Substitutions in a minibinder against YofA

The binder was modelled on a largely hydrophobic surface of YofA, an HTH-type transcriptional regulator from Pseudomonadota. Target strands and helices formed this surface, with an exposed strand edge along one side and an acidic helix on the other.

Target sequence: MGRITFDLDDLRSFVTGIELGSFARAAQRLGRSTSAVSAHLKKLEQQVGAPILRKSGRGMVMTEAGEMLLGYARRLLELNDEAACAVRGWDLHGTVRLGLQEDFGETFLPQVLGSFARAHPRVRIEARIARNAELLDWVINGQLDLSLAWDSGVSTPFSRRWGNA

Starting binder: MTLEELIAEIEELAAELMGPPAQILMNDEGYDPDSEEYQMIYALLYAFLLEMRRQRRRRRRRRRRR

Co-folded model of the target and the binder:
Amino acid sequence: MGRITFDLDDLRSFVTGIELGSFARAAQRLGRSTSAVSAHLKKLEQQVGAPILRKSGRGMVMTEAGEMLLGYARRLLELNDEAACAVRGWDLHGTVRLGLQEDFGETFLPQVLGSFARAHPRVRIEARIARNAELLDWVINGQLDLSLAWDSGVSTPFSRRWGNA
Amino acid sequence: MTLEELIAEIEELAAELMGPPAQILMNDEGYDPDSEEYQMIYALLYAFLLEMRRQRRRRRRRRRRR
């Protein structure tokens, strides 16, 4: 059996099309022609040795081989994107002052700190947990560089993506 | 991917995962793309994006159990 090397561009066409529910929209998102995306899918099927998609009504659904490929394709693409980010920032140093609403922090922060520390060992994260109003105040007055929260339905009269205009 | 696109995707994923959108705020000093501060903020947001994508896949796999 020969060595199979999947092309990450092919995998991204497949994953993006499944995620968007449309390979035409995947082509637009990726800046490729629809014929290029079709060629990517064909190449993947040739490498797998079986169809990864089949027609179902007006659309396409995954075969069993397609579902297996999707799981691995996501992991490969995640690793590629993580590596690219880490390599581009390997020499970064400094401190990021991060504020988080409690639910956002509980959901994502432990895994993010682990992966970030591995990719950027010279960057320190100073994290604080607080309510939305405190986070907003601290970003505005320069005590935080970044805040991440949910819009929990408890409104604040002040929300923006930038500092002062 | 620009910083604006990265933020927009995080906000979209937050709405999909939890219902309410994310509220992401940062100071104007983060706009200089050549600064280490901008690059650190970008890298940190990217790490959040990757983790949110992982959680979305886990939820979609559980919902499509067949």
């Amino acid at each position: 059996m020969g060595r199979i090397t999947f092309d990450l561009d092919d995998l991204r066409s497949f994953v993006t099309g499944i995620e968007l529910g449309s390979f035409a929209r995947a082509a637009q998102r990726l800046g490729r022609s629809t014929s290029a995306v079709s060629a990517h899918l064909k190449k993947l099927e040739q490498q797998v040795g079986a169809p990864i998609l089949r027609k179902s009504g007006r659309g396409m659904v995954m075969t069993e081989a397609g579902e297996m490929l999707l799981g691995y394709a996501r992991r490969l693409l995640e690793l590629n994107d993580e590596a690219a980010c880490a390599v581009r920032g390997w020499d970064l140093h400094g401190t990021v002052r991060l504020g988080l609403q409690e639910d956002f922090g509980e959901t994502f922060l432990p895994q993010v700190l682990g992966s970030f520390a591995r990719a950027h060992p010279r960057v320190r994260i100073e994290a604080r947990i607080a309510r939305n109003a405190e986070l907003l105040d601290w970003v505005i007055n320069g005590q935080l560089d970044l805040s991440l929260a949910w819009d929990s339905g408890v409104s604040t009269p002040f929300s923006r993506r930038w500092g002062n205009a | 991917m620009t910083l604006e696109e990265l933020i927009a995707e995080i906000e979209e994923l937050a709405a999909e995962l939890m219902g309410p959108p994310a509220q992401i705020l940062m100071n104007d000093e983060g706009y200089d793309p050549d600064s280490e501060e901008y690059q650190m903020i970008y890298a940190l947001l990217y790490a959040f994006l990757l983790e949110m994508r992982r959680q979305r896949r886990r939820r979609r796999r559980r919902r499509r159990r067949r």

The binder's short strand paired with the backbone of target S147 and A149. Its second helix laid M40, L44 and F48 across target V96, L98, F116 and their neighbours, while its first helix reached target F108 and W150.

All structures and binding outcomes here were computed, and none was tested experimentally. Each mutant was made from, and compared with, the baseline, meaning the best design so far. Substitutions were carried forward only when a mutant became the baseline.

1. The first mutant combined N27L, E36R and R53S. Binder N27 had grazed target V139, I140 and D145, E36 had rested on target L92, and R53 had brushed target E78 and D81. This binder was predicted to stick worse than the baseline. In a shifted pose, L27 met target V139, I140 and F158, R36 hydrogen-bonded to target H93, and S53 had no stable partner. Losing a positive charge near the acidic helix may have hurt, but no substitution was isolated.

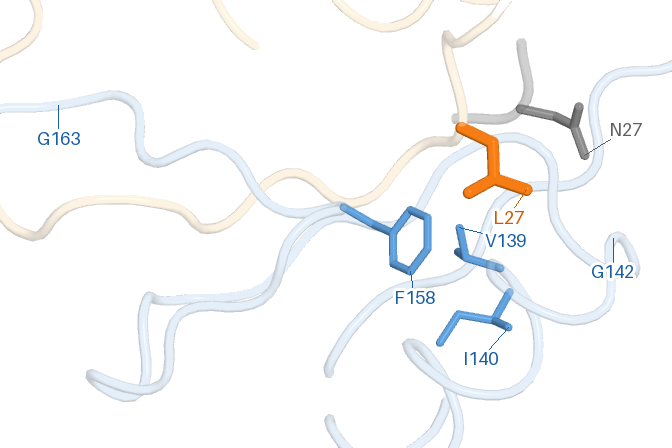
N27L near target V139, I140 and F158, with the old side chain gray, the new one orange and target residues blue. In every panel, a dashed line is a polar contact in that particular model; the discussion ignores those that don't recur across predictions.

2. Q23H changed a strand residue that paired with the backbone of target A149 and lay against target S159. The variant showed essentially unchanged predicted binding. H23 kept the pairing, touched target D151 and hydrogen-bonded to target R160. The backbone bond, available to either residue, probably mattered more than these side-chain exchanges.

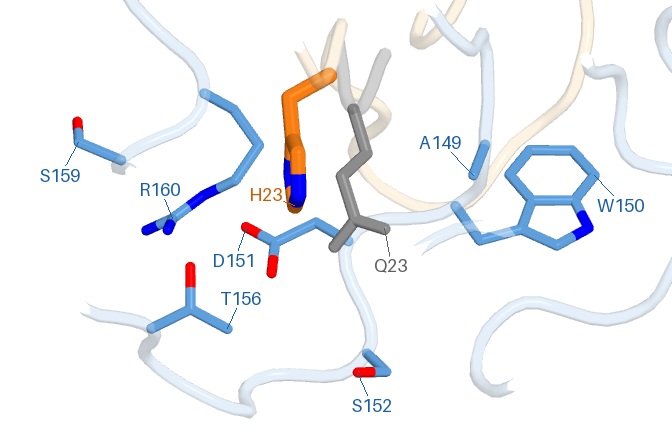
Q23H beside target A149, D151, S159 and R160.

3. R54H replaced an arginine that only skimmed target E78 and E82. The modelled association was weaker than in the baseline. H54 lay against target E78 and hydrogen-bonded to it, but histidine is mostly uncharged, so the new bond may not have repaid the lost attraction to this acidic patch.

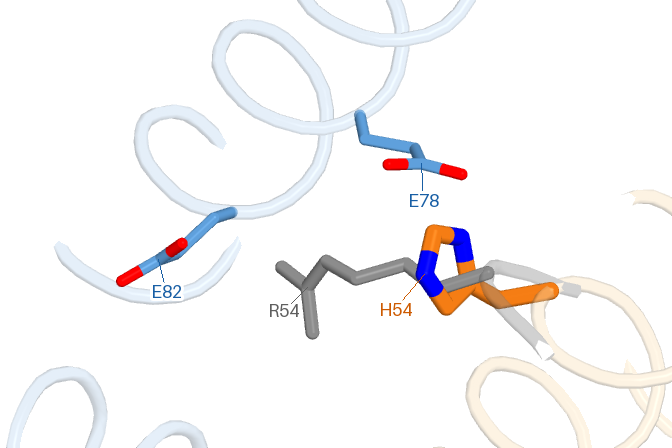
R54H with target E78 and E82.

4. E36F put an aromatic ring where glutamate had rested on target L92. The mutant was expected to hold on far worse than the baseline. F36 met target H93 instead. A bulky hydrophobic group may suit this loop poorly, although the contacts did not explain so large a drop.

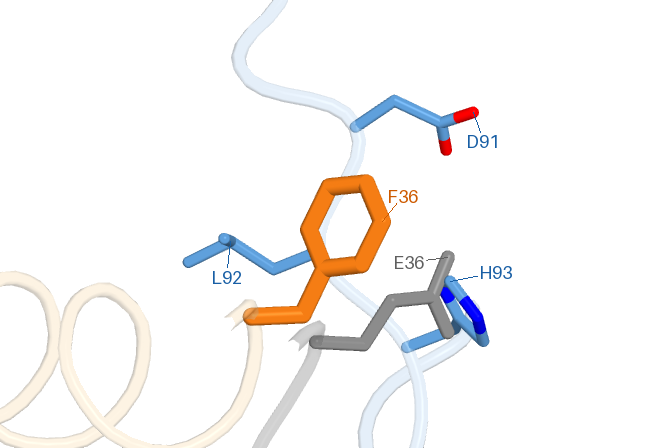
E36F at the target loop of D91, L92 and H93.

5. E36Q, L44F and R56W came together. Binder E36 had touched target L92, L44 had sat among target V96, L98, F116 and I125, and R56 had grazed target E19. Predicted binding was poorer. Q36 added target H93, W56 brushed target F108, and F44 kept the leucine's partners. Binder F48, however, lost target L98, so the larger ring may have crowded its neighbour, though the other substitutions could have contributed.

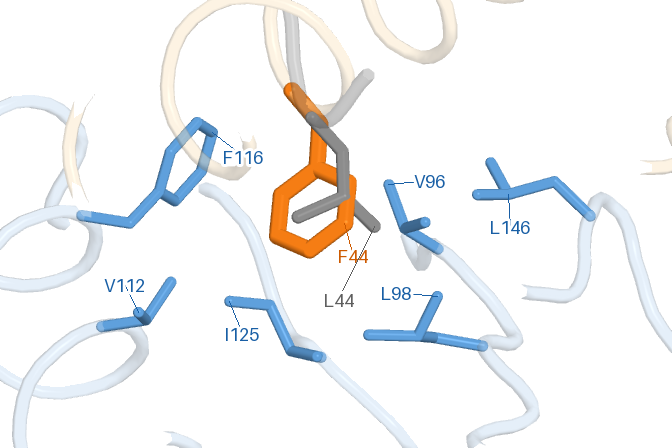
L44F among target V96, L98, F116 and I125.

6. A47I enlarged an alanine lying just within reach of target V112, S115 and F116. The computed interaction was far weaker than the baseline's. I47 pressed on target C85 and F116, while binder Q55 lost its hydrogen bond to target T107 and binder L25 left target S159. The branched side chain probably wedged apart surfaces that alanine had allowed to close.

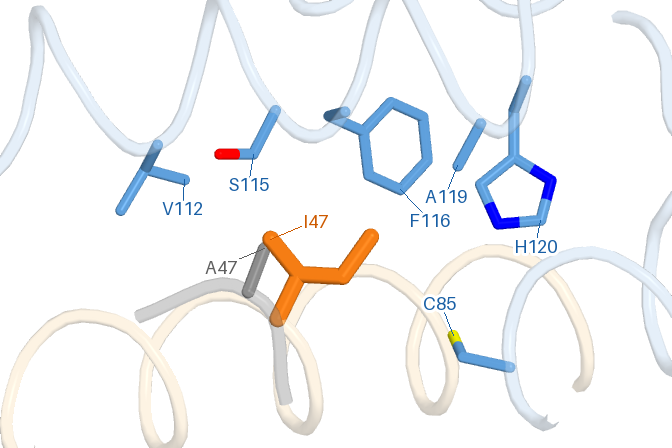
A47I surrounded by target C85, V112, S115 and F116.

7. The next mutant carried P21M, Y31M and E51K. Binder P21 had made a backbone bond with target D151, Y31 had leaned on target W162, and E51 had lain against target F108, Q111 and V112. It was predicted to stick far worse than the baseline. No reliable placement of the binder emerged, leaving no contacts from which to assign a cause.

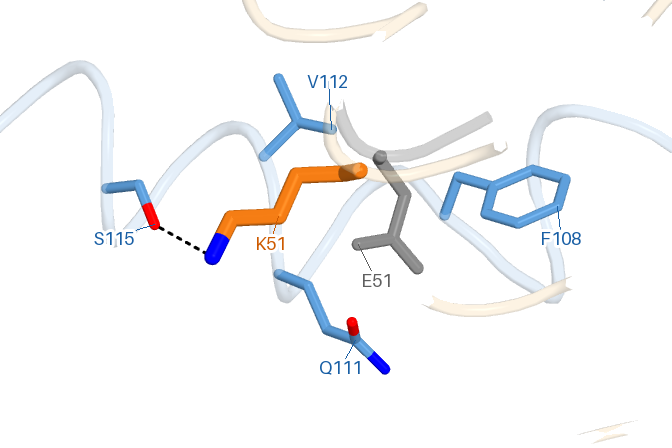
The E51K site, with target F108, Q111 and V112.

8. Here I7V and P20G accompanied E51K. Binder I7 had lacked a stable partner, P20 had rested on target W150, and E51 had contacted target F108, Q111 and V112. The variant showed much poorer predicted binding. The binder moved, with V7 reaching target W162, G20 losing its contact and K51 landing on target F116. Recurrence made the charge reversal a suspect, but glycine could also have loosened the loop.

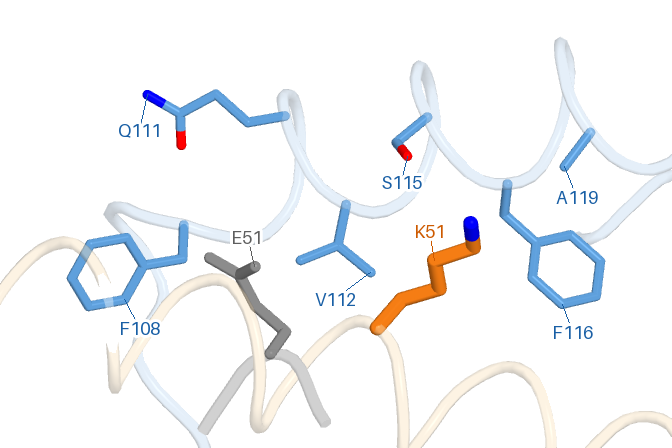
E51K near target F108, Q111, V112 and F116.

9. M26V shortened a strand residue that had lain on target L146. The modelled association was stronger than the baseline's, and this mutant became the new baseline. V26 only brushed target V139, D145, L146 and R161, but binder A22 gained target W150 and binder N27 settled against target D145. Valine favors strand conformations, so it may have helped by seating the whole strand.

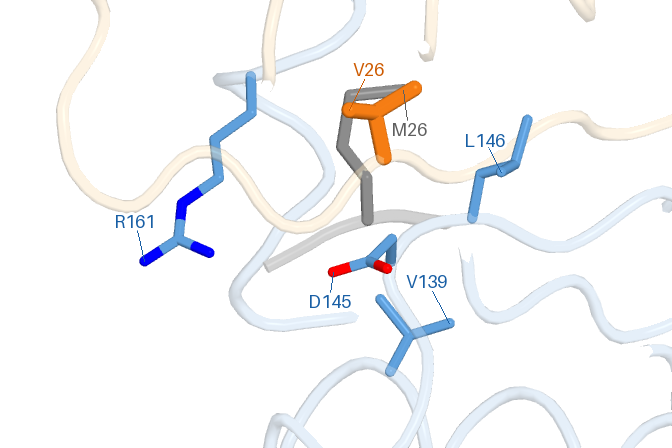
M26V with target V139, D145, L146 and R161.

10. A43S added a hydroxyl to an alanine touching target H120. This binder was expected to stick about as well as the baseline. S43 kept the same contact, suggesting room for a small polar group beside the histidine.

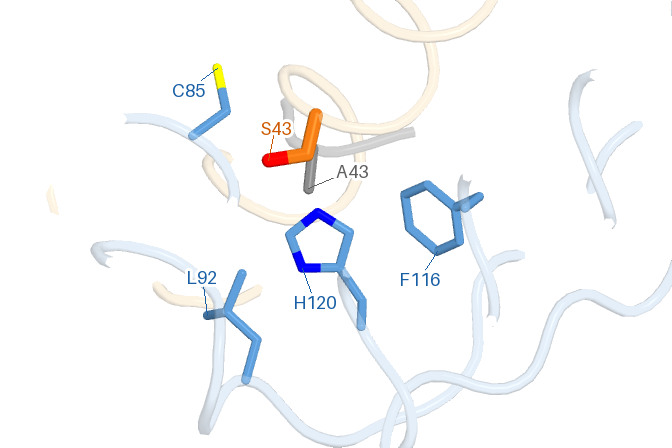
A43S beside target L92, F116 and H120.

11. Q23E, E29P and Q39M were combined. Binder Q23 had paired with target A149 and touched target D151, E29 had no lasting contact, and Q39 had rested on target L92. The variant showed poorer computed binding. E23 kept the pairing but brought a negative charge near target D151, P29 remained unengaged, and M39 added target W90. The pose shifted, and binder L17 and M18 lost target F108 and W150, respectively. Repulsion was plausible, as was loop distortion by proline.

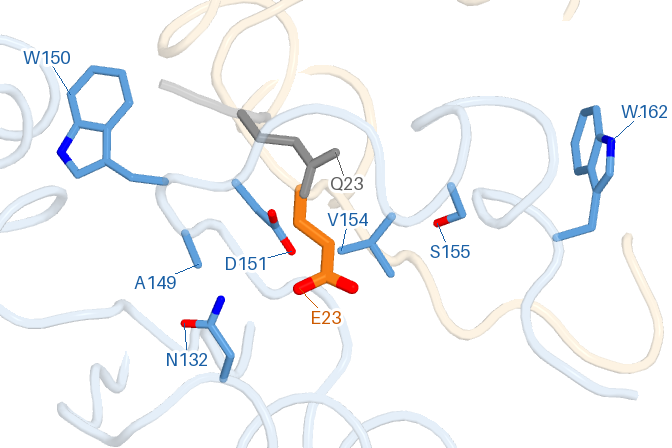
Q23E near target A149, W150 and D151.

12. P20R, I24V and N27A altered the strand and its flanking loops. Binder P20 had touched target W150, I24 had lain on target L148, and N27 had hydrogen-bonded to the backbones of target V139 and D145. The predicted interaction was stronger than the baseline's, so all three were carried forward alongside M26V. R20 stayed on target W150, V24 only grazed target L148, and A27 retained the backbone bond to target D145. Smaller side chains may have eased strand pairing, but the contacts showed no clear gain and no substitution could be credited alone.

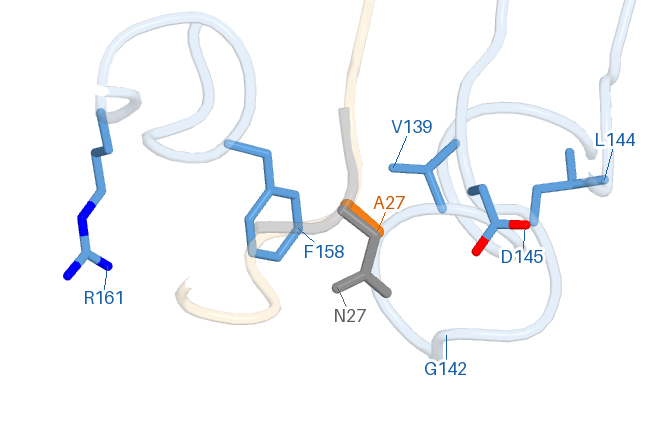
N27A with target V139, G142 and D145.

13. E4D shortened a first-helix residue that just reached target W162. The mutant was predicted to hold on about as well as the baseline. D4 brushed target R160 and N164, apparently trading one marginal contact for others while keeping its charge.

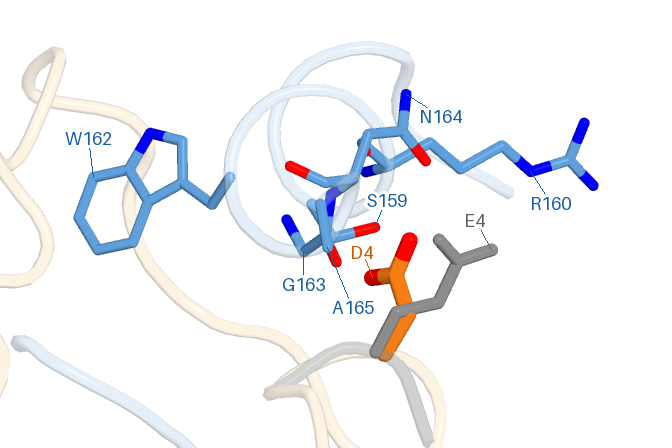
E4D near target R160, W162 and N164.

14. I7V, now alone, trimmed a residue that grazed target R160. Computed binding was essentially unchanged. V7 had no stable target contact, which suggested that this position contributed little and that the loss in mutant 8 came from its companions.

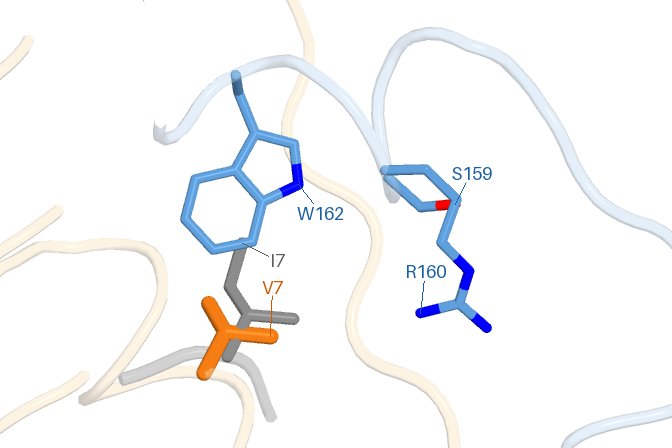
I7V near target S159, R160 and W162.

15. R20F, E36F and L44V came next. Binder R20 had rested on target W150, E36 on target L92, and L44 on target V96, L98, F116 and I125. The modelled association was weaker than in the baseline. F20 stayed on target W150, F36 spread over target D91, L92 and H93, and V44 no longer reached target L98. Valine may have underfilled the pocket, but E36F had already been unfavorable alone.

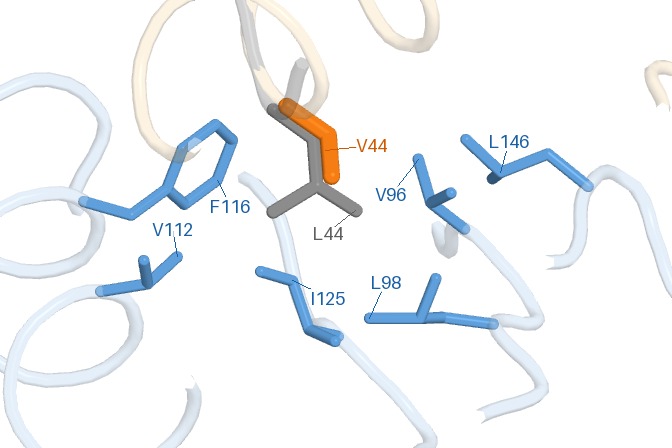
L44V among target V96, L98, F116 and I125.

16. Q23E and E29P were joined by L50R. Binder Q23 had contacted target A149, D151 and V154, E29 had skimmed target G142, and L50 had lain on target E82. This binder was expected to stick worse than the baseline. R50 formed a salt bridge with target E82, and P29 brushed target W162 and G163. E23 lost the hydrogen bond to target V154 and again sat near the like-charged D151. Repulsion fitted both Q23E mutants and the tolerance of histidine, but both also carried E29P.

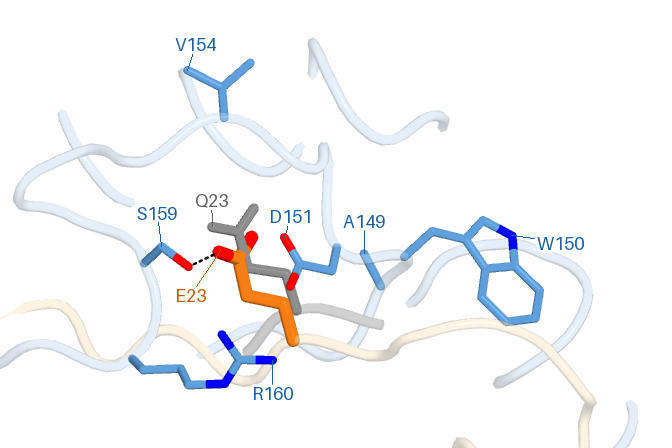
Q23E with target A149, D151 and V154.

17. L3W, A22S and R53F replaced binder residues that had touched target W162, F104 and E78, respectively. The variant showed far poorer predicted binding. In a changed pose, W3 had no stable partner, S22 merely grazed target W150 and D151, and F53 moved to target E19 and L20. Binder Y46 and L50 also lost their contacts with the acidic helix. Swapping a complementary charge for a ring may have unseated that side, although the substitutions were not separated.

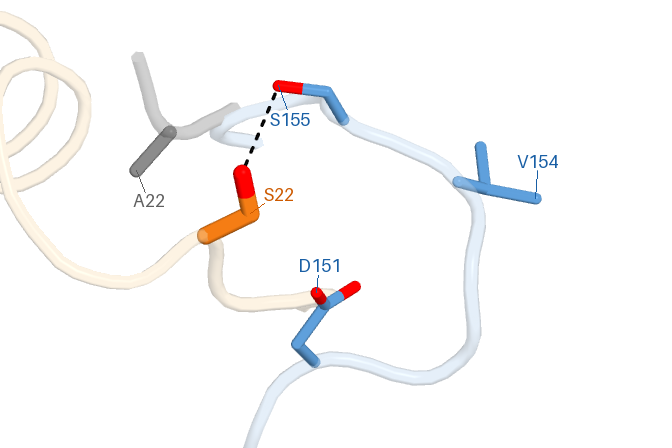
A22S near target D151, V154 and S155, with the old binder laid onto the new pose.

18. P21L, D28P and L45Q were combined. Binder P21 had made a backbone bond with target D151, D28 had touched target F158, and L45 had rested on target L146. The computed interaction was far weaker than the baseline's. L21 kept its bond and added target G163, P28 lost contact, and Q45 met target W162 instead. Binder M18 also left target F104 and F108. A polar residue at 45 or a stiffened loop at 28 could have disrupted the hydrophobic fit.

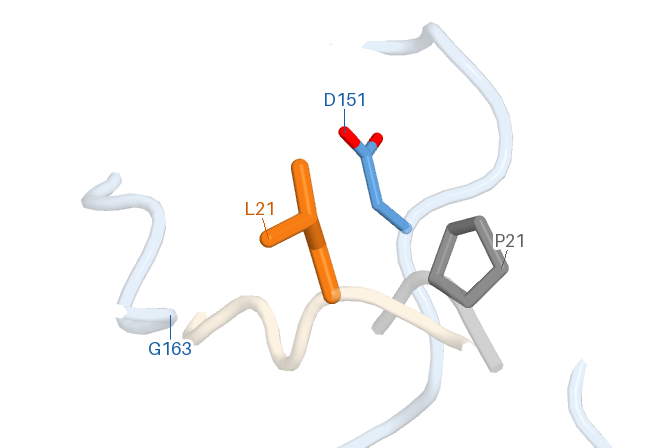
P21L with target D151 and G163, the old binder laid onto the new pose.

19. This mutant carried P21G, A27R and A43S. Binder P21 and A27 had made backbone bonds with target D151 and D145, respectively, and A43 had touched target H120. It was predicted to stick about as well as the baseline. Both backbone bonds survived, and S43 stayed on target H120. R27 gained a salt bridge to target D145 but approached target R97, so attraction and repulsion may have cancelled.

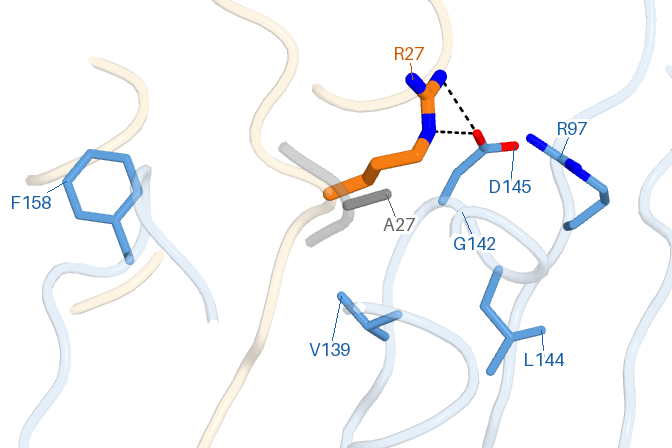
A27R near target R97, G142 and D145.

The best design overall was mutant 12, carrying P20R, I24V, M26V and N27A, and it was predicted to bind far better than the starting binder.

Final binder: MTLEELIAEIEELAAELMGRPAQVLVADEGYDPDSEEYQMIYALLYAFLLEMRRQRRRRRRRRRRR

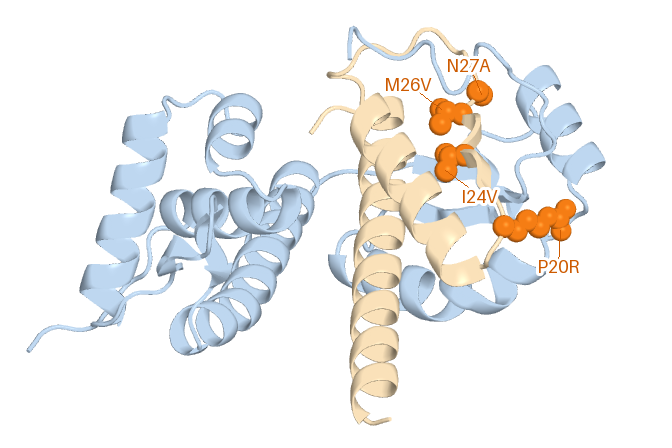
The final complex, with the target pale blue, the binder pale orange and side chains that differ from the start as orange spheres.

The predictions favored a binder that paired along the target's strand edge, using the backbones of binder positions 21, 23, 25 and 27 to meet target D151, A149, S147 and D145. Compact valine was favored at binder 26, and valine at 24 and alanine at 27 were accommodated as part of a group. Position 23 accepted glutamine or histidine, whereas an acid there, near target D151, looked risky.

Hydrophobic side chains carried the centre of the modelled interface: binder M40, L44 and F48 over target V96, L98, F116 and L148, binder L45 on target L146, and binder L17, M18 and M52 around target F108. Leucine appeared the best size tried at binder 44, alanine was preferred to isoleucine at 47, and either alanine or serine suited 43.

At the rim, the predictions favored keeping binder E36 and the arginines facing target E78 and E82. The single substitutions to avoid were E36F, A47I and R54H, with lysine at 51, glutamine at 45 and proline at 28 or 29 suspect only from combined mutants.